# Designing a nanobody against HPr

The starting design is a 120-residue nanobody that sits on two helices, and the neighbouring strand and loop, of the phosphocarrier protein HPr from Bacillota.

Target sequence: MKSKIVEVKNATGLHARPASGFAKLATAQKCEVFLEKDGNKINAKSILGILTLAIGQGSKVTIITDGVNEEASLKELVDFVGQLED

Starting design: QVQLVESGGGMVQPGGSLRLSCAASGFTLSDYQSSWVRRAPGKGPEWVSTIDSETGSTSYADSVKGRFTISRDNAKNTLYLQMNSLKPEDTALYYCATERISGKELEIHWGQGTQVTVSS

The two are predicted to dock like this:
Amino acid sequence: MKSKIVEVKNATGLHARPASGFAKLATAQKCEVFLEKDGNKINAKSILGILTLAIGQGSKVTIITDGVNEEASLKELVDFVGQLED
Amino acid sequence: QVQLVESGGGMVQPGGSLRLSCAASGFTLSDYQSSWVRRAPGKGPEWVSTIDSETGSTSYADSVKGRFTISRDNAKNTLYLQMNSLKPEDTALYYCATERISGKELEIHWGQGTQVTVSS
């Protein structure tokens, strides 16, 4: 299991299209993927799960990968969040 | 045309069990990823459980893991949540919801919710 805290800097955060993009990328990973914010951990392969965290601009969230290729998967997901623009 | 209808909620004592149902119409439930989401009094929505459309793989929030079981009956086009060892903190309005990404479009459907109240 690997994890990293990231700050979400784009204006819309992980709502709407960024949320669907993150979930699509998470679903492509061979490992399990979770997001955690304020003590709530959700399955990040679910857009509905992501939306329940209400991740807005400036939010700090933990990305968690667990399983096959977890380190490479974590880097890819972290980079996705860091590259969000809107 | 698309509809999700939850049922099975009610009042139950701590330690009790309930089985929630969510009947889907107007679409094939197994083509979608399906989830249960709950909203407790004075709180925002909380993700509870998800079942994957393709693999049937399940996942659970830590607060319900080992007590709740999500399942799907494709012949009845119905999603279920078996809730055992219920606690007062499980009191909430429980929604079933489905999601699918179709090309660039995000498709989300929600039910109206069914109330679960756990108290002495």

Every structure and outcome here is a computed prediction, and none has been measured. Numbering is sequential along each chain. Target residues are marked "HPr", and all others belong to the nanobody.

Much of the interface is hydrophobic. Ile101 and Leu106 of CDR3 cover HPr Ile47, while Ala97, Ile108 and Trp110 surround HPr Leu48. Framework Trp47 lies across HPr Ile42, Asn43, Gly49 and Thr52. Among the polar contacts, Glu99 hydrogen-bonds to HPr Ser46 and the backbone of HPr Ile47 and Leu48, Gln33 to the backbone of HPr Lys45, and Ser59 to HPr Asn43.

Each mutant is made from, and compared with, the working design, meaning the best so far.

## S59L and L106V

Ser59 in CDR2 hydrogen-bonds to HPr Asn43, and Leu106 touches HPr Ile47. The mutant scores far below the working design. Leu59 reaches HPr Glu32 and Phe34 but loses the hydrogen bond, which may be costly. Val106 still meets HPr Ile47.

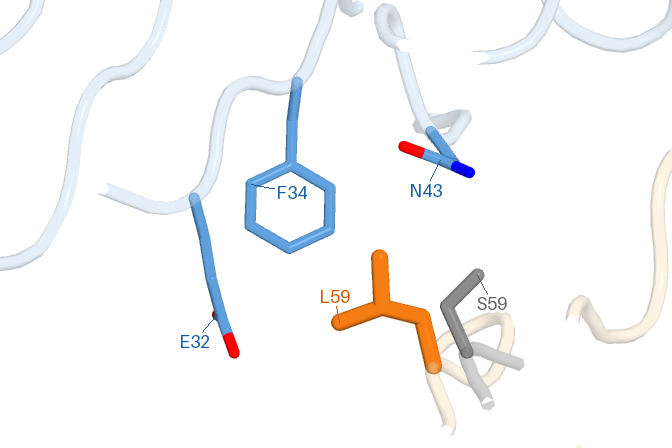
S59L beside HPr Glu32, Phe34 and Asn43, with the old side chain gray, the new one orange and target residues blue. Each close-up shows one of several predicted models, with close polar atoms joined by dashes; the description keeps to bonds found in a majority of the models.

## S35R, I101L and L106K

Ser35 in CDR1 grazes HPr Ser46 and Leu48, while Ile101 and Leu106 share HPr Ile47. This combination scores far below the working design and cannot be placed reliably. Two long, charged side chains may suit this hydrophobic patch poorly.

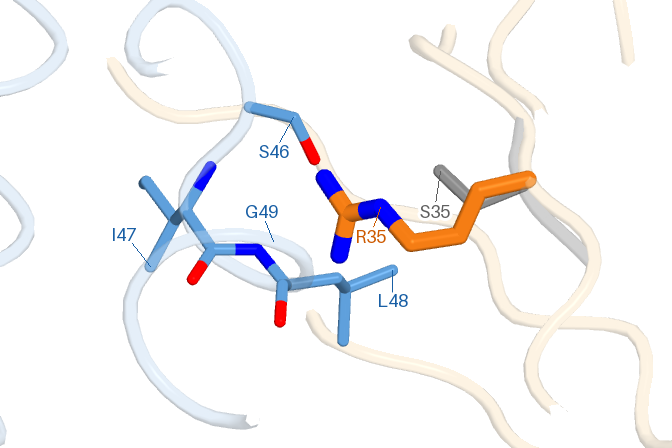
S35R laid onto the earlier pose, near HPr Ser46 to Gly49.

## S59D and I101Q

Ser59 bonds to HPr Asn43, and Ile101 rests against HPr Lys24 and Ile47. The pair scores far below the working design. With no dependable pose, the loss of hydrophobic cover at 101 is only a possible cause.

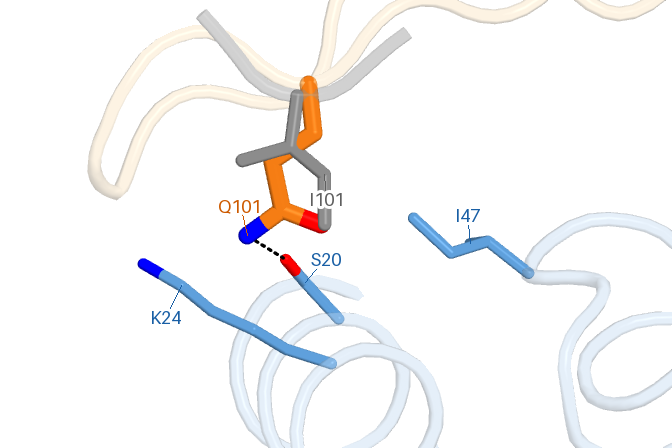
I101Q with HPr Ser20, Lys24 and Ile47.

## T50V, A97P and K104G

Thr50 in CDR2 brushes HPr Ser46, Ala97 touches HPr Leu48, and Lys104 has no regular partner. The mutant scores far below the working design, and its placement is uncertain. Proline and glycine may change the shape of CDR3.

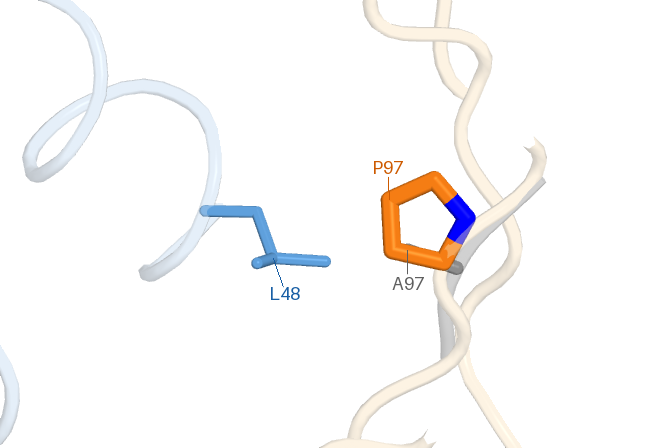
A97P beside HPr Leu48.

## A97V and L106F

Ala97 and Leu106 contact HPr Leu48 and Ile47, respectively. With both enlarged, the mutant scores far below the working design. No convincing complex emerges, perhaps because branched valine crowds the space around HPr Leu48.

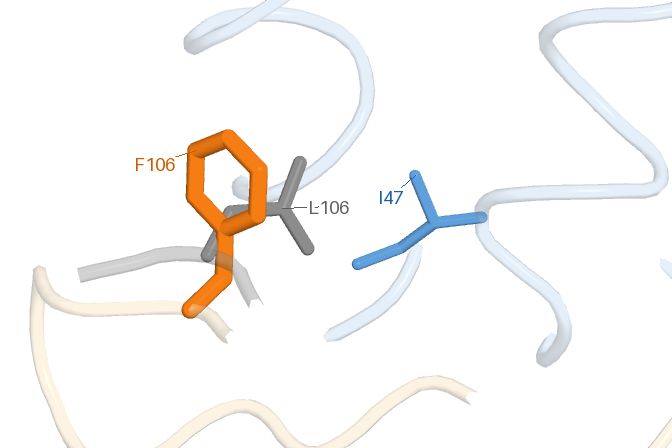
L106F laid onto the earlier pose, beside HPr Ile47.

## Q33R, S35D and S59Q

Gln33 in CDR1 holds the HPr Lys45 backbone, Ser35 lies near HPr Ser46, and Ser59 bonds to HPr Asn43. The mutant scores about level with the working design and is not kept. Arg33, Asp35 and Gln59 form new hydrogen bonds to HPr Thr27, Ser46 and Glu32, respectively. Packing lost elsewhere on HPr Leu48 and Thr52 may offset them.

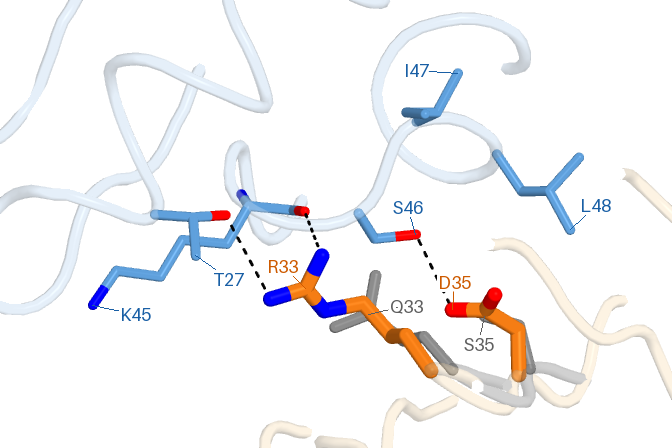
Q33R and S35D with HPr Thr27, Lys45, Ser46 and Leu48.

## S59Y and I101R

Ser59 meets HPr Asn43, and Ile101 meets HPr Lys24 and Ile47. These replacements score far below the working design, leaving no trustworthy pose. Tyrosine may be too bulky, or arginine may be repelled by HPr Lys24.

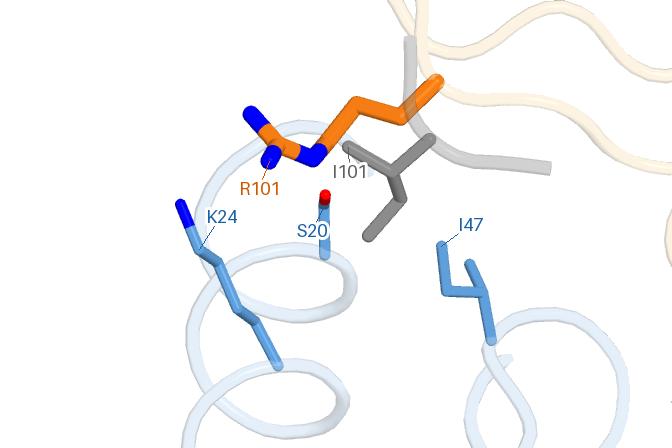
I101R with HPr Ser20, Lys24 and Ile47.

## D52S and L106N

Asp52 in CDR2 makes no lasting contact, while Leu106 covers HPr Ile47. The mutant scores below the working design. Ser52 remains free, and Asn106 adds a hydrogen bond to HPr Ser20, which may not repay putting an amide against HPr Ile47.

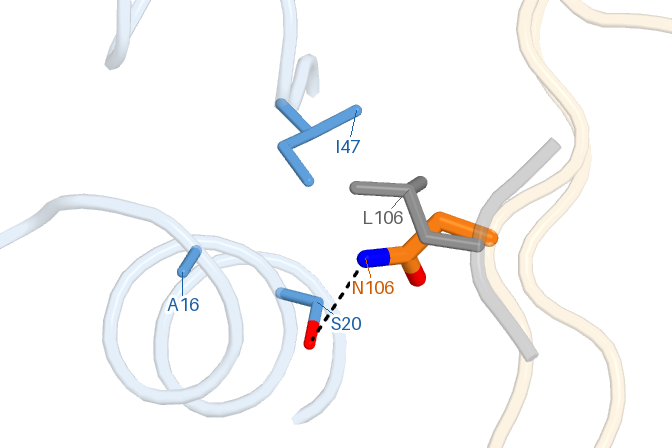
L106N with HPr Ala16, Ser20 and Ile47.

## T58P and K104D

Neither Thr58 in CDR2 nor Lys104 in CDR3 touches HPr consistently. The mutant scores above the working design, and both mutations are carried forward. The new residues also lack steady partners, so contacts do not explain the gain. Proline might stiffen CDR2, or aspartate might suit the nearby positive charge of HPr Arg17.

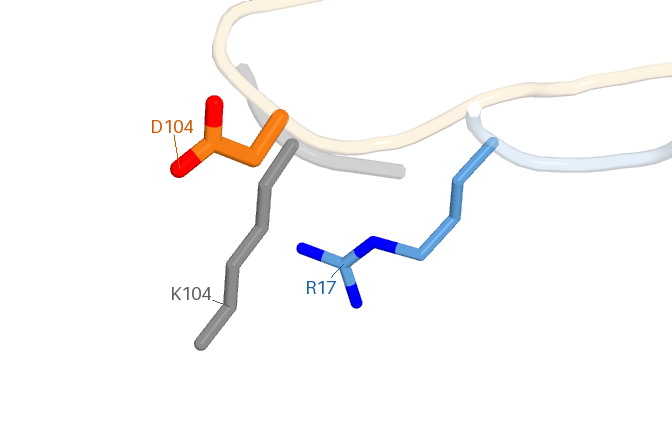
K104D near HPr Arg17.

## I101L and L106F

Ile101 now touches HPr Ser20 and Ile47, and Leu106 touches HPr Ile47. Scoring above the working design, this mutant replaces it. Phe106 spreads over HPr Ser20, Ala23 and Ile47, while Leu101 shifts to HPr Lys24, with which Asp104 gains a salt bridge. The ring's wider coverage plausibly helps. Both mutations appeared earlier in low-scoring mutants, so their context seems to matter.

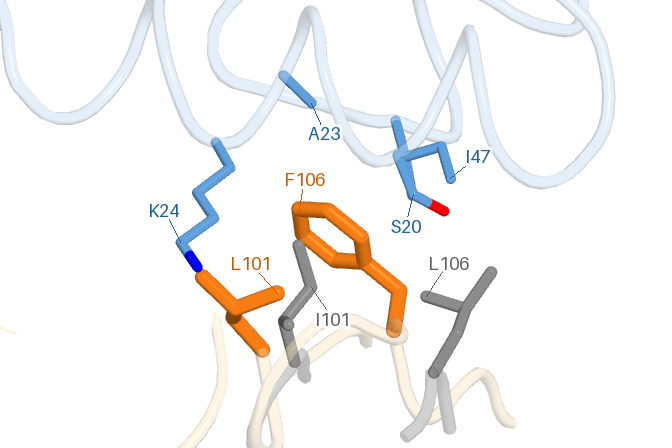
L106F and I101L with HPr Ser20, Ala23, Lys24 and Ile47.

## E99R and D104N

Glu99 bonds to HPr Ser46 and the HPr Ile47 backbone, and Asp104 pairs with HPr Lys24. Without these acids, the mutant scores far below the working design and has no reliable pose. A carboxylate suits the exposed backbone NH groups at the start of a helix, a role arginine probably cannot fill.

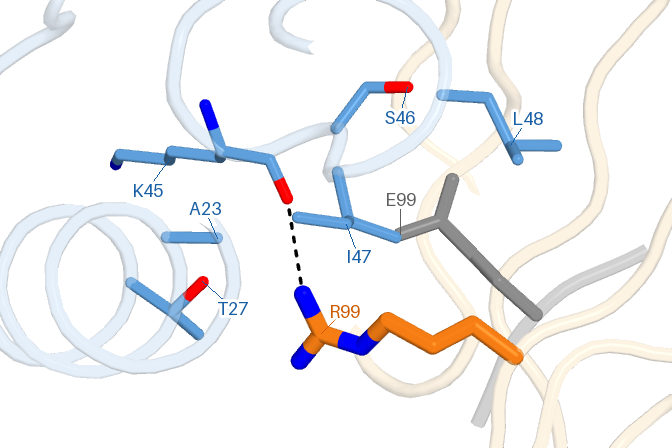
E99R with HPr Ser46, Ile47 and Leu48.

## G103A and F106L

Gly103 skims HPr Lys24, and Phe106 spans HPr Ser20, Ala23 and Ile47. The result scores below the working design. Ala103 finds no partner and Leu106 reaches only HPr Ile47, which suggests that the ring's breadth matters.

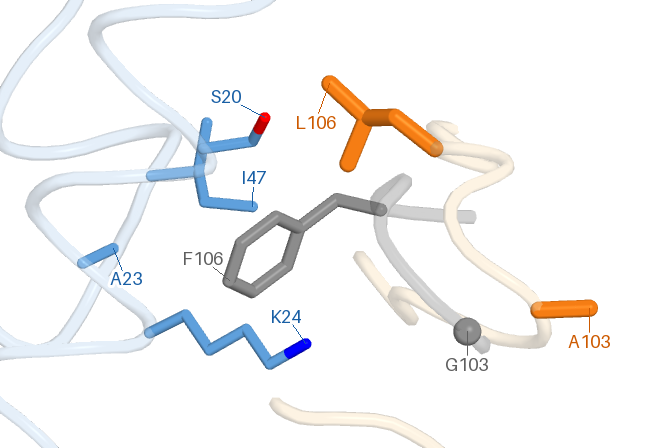
F106L and G103A with HPr Ser20, Ala23, Lys24 and Ile47.

## Q33N, D52L and R100H

Gln33 contacts HPr Lys45 and Ser46, whereas Asp52 and Arg100 have no steady partners. The mutant scores above the working design, and all three mutations are kept. Asn33 preserves the backbone bond, Leu52 lies against HPr Lys45, and His100 stays free. Glu99 regains a bond to the HPr Leu48 backbone, and Leu101 moves to HPr Ile47. Leucine may suit the lysine's hydrocarbon stem, though no single mutation can be credited.

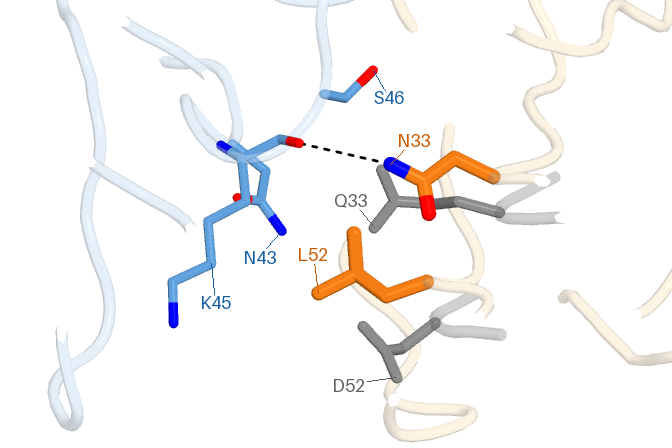
Q33N and D52L with HPr Asn43, Lys45 and Ser46.

## T50L and E99N

Thr50 now rests on HPr Ser46, and Glu99 bonds to that serine and the backbone beyond it. This pair scores far below the working design. Leu50 adds contacts with HPr Asn43 and Lys45, but Asn99 merely touches HPr Ile47. Losing the glutamate's hydrogen bonds is the likely cost.

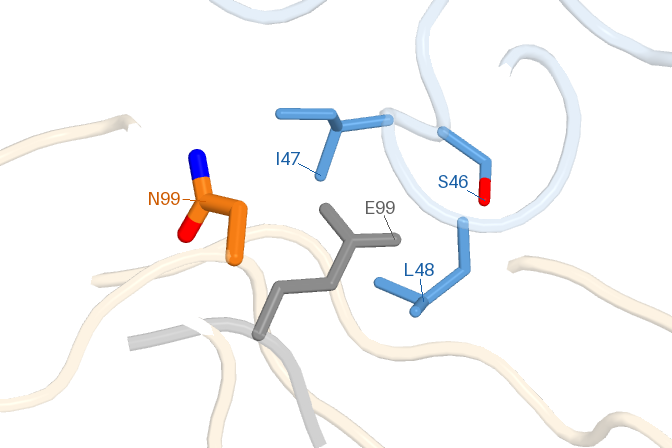
E99N with HPr Ser46, Ile47 and Leu48.

## D104K and F106N

Asp104 now touches HPr Arg17 and bonds through its backbone to HPr Ser20, while Phe106 covers HPr Ala16, Ser20, Ile47 and Leu51. The mutant scores far below the working design. Lys104 only grazes HPr Lys24, and Asn106 bonds to HPr Ser20 but leaves HPr Ala16 and Leu51. Charge repulsion and lost packing may both contribute.

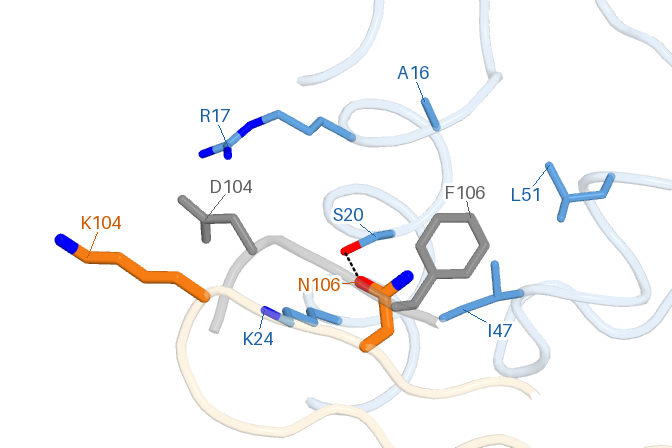
F106N and D104K with HPr Ala16, Arg17, Ser20, Lys24, Ile47 and Leu51.

## T50H, E99R and F106L

Thr50 and Glu99 meet at HPr Ser46, and Phe106 bridges the two HPr helices. Together the mutations score far below the working design, with no credible placement. Reversing the charge at 99 is again a suspect, as is removing the ring.

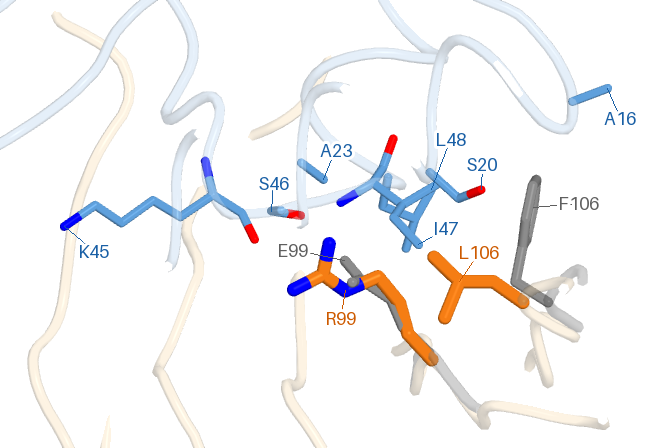
E99R and F106L laid onto the earlier pose, near HPr Ser20, Ser46, Ile47 and Leu48.

## L52Y, L101G and E105Y

Leu52 contacts HPr Lys45, Leu101 contacts HPr Ile47, and Glu105 just reaches HPr Arg17. The mutant scores far below the working design. Tyr52 gains a hydrogen bond to HPr Asn43, but Gly101 and Tyr105 make no stable contact. Glycine removes hydrophobic cover and may loosen CDR3.

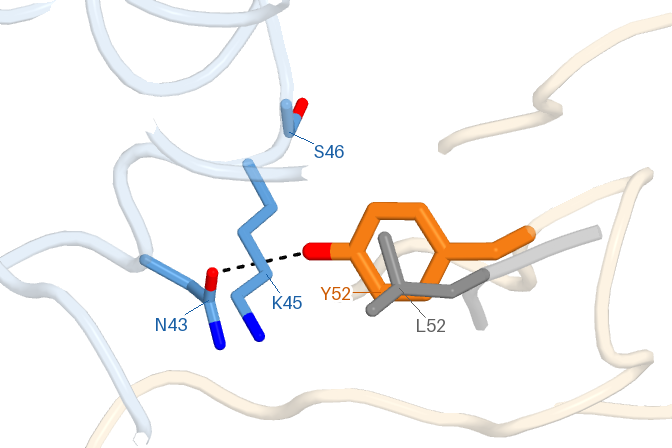
L52Y with HPr Asn43, Lys45 and Ser46.

## S59L and L101Y

Ser59 bonds to HPr Asn43, and Leu101 leans on HPr Ile47. This mutant scores below the working design. Leu59 touches HPr Asn43 and Lys45 without bonding, and Tyr101 finds no steady partner. Asn33 and Glu99 each lose a hydrogen bond, suggesting a wider disturbance.

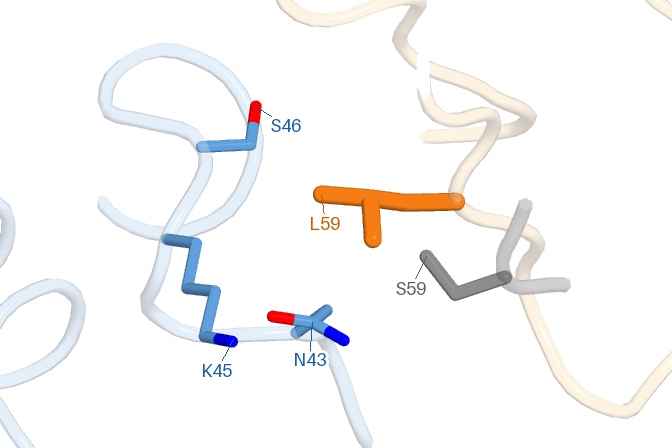
S59L with HPr Asn43, Lys45 and Ser46.

## L52Q and E99F

Leu52 lies on HPr Lys45, and Glu99 bonds to HPr Ser46, Ile47 and Leu48. The mutant scores far below the working design, and its pose is unresolved. Phenylalanine cannot accept the glutamate's hydrogen bonds, a likely reason.

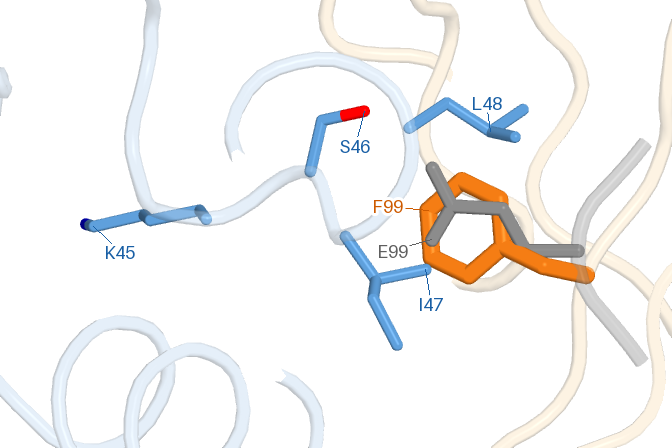
E99F with HPr Lys45, Ser46, Ile47 and Leu48.

## The final design and what HPr wants

The best design carries Q33N, D52L, T58P, R100H, I101L, K104D and L106F. It scores far above the starting design, and its interface is predicted with confidence.

Final sequence: QVQLVESGGGMVQPGGSLRLSCAASGFTLSDYNSSWVRRAPGKGPEWVSTILSETGSPSYADSVKGRFTISRDNAKNTLYLQMNSLKPEDTALYYCATEHLSGDEFEIHWGQGTQVTVSS

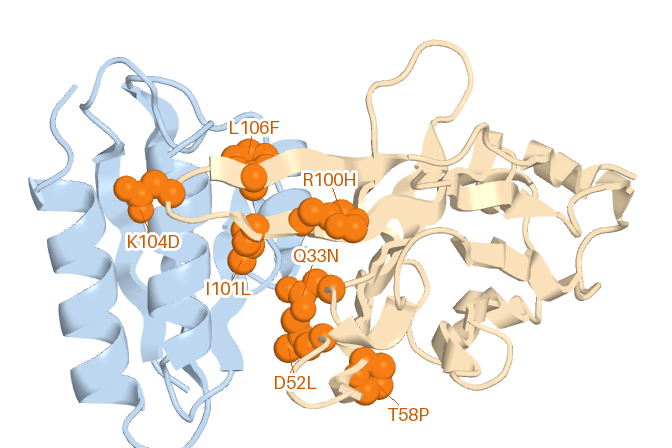
The final complex, with HPr pale blue, the nanobody pale orange and side chains that differ from the start as orange spheres.

The predictions favor a glutamate at 99, bonded to HPr Ser46 and the backbone of HPr Ile47 and Leu48. Every mutant that replaces it scores far below its working design. Around it they favor hydrophobic cover: Leu101 on HPr Ile47, an aromatic Phe106 between the helices, and Leu52 along HPr Lys45. Ile108 and Trp110 on HPr Leu48, and Trp47 over HPr Gly49 and Thr52, complete that cover, though none is tested by mutation.

At the edges, the favored design uses small polar residues, with Asn33 bonding to the HPr Lys45 backbone and Ser59 to HPr Asn43, and places an acidic Asp104 by HPr Arg17.

The predictions argue against enlarging Ala97, putting leucine or tyrosine at 59, using glycine or a polar residue at 101, and making 106 smaller or polar. Extra hydrogen bonds bring no evident gain when hydrophobic packing is given up. Because every mutant combines mutations, each of these preferences remains an inference.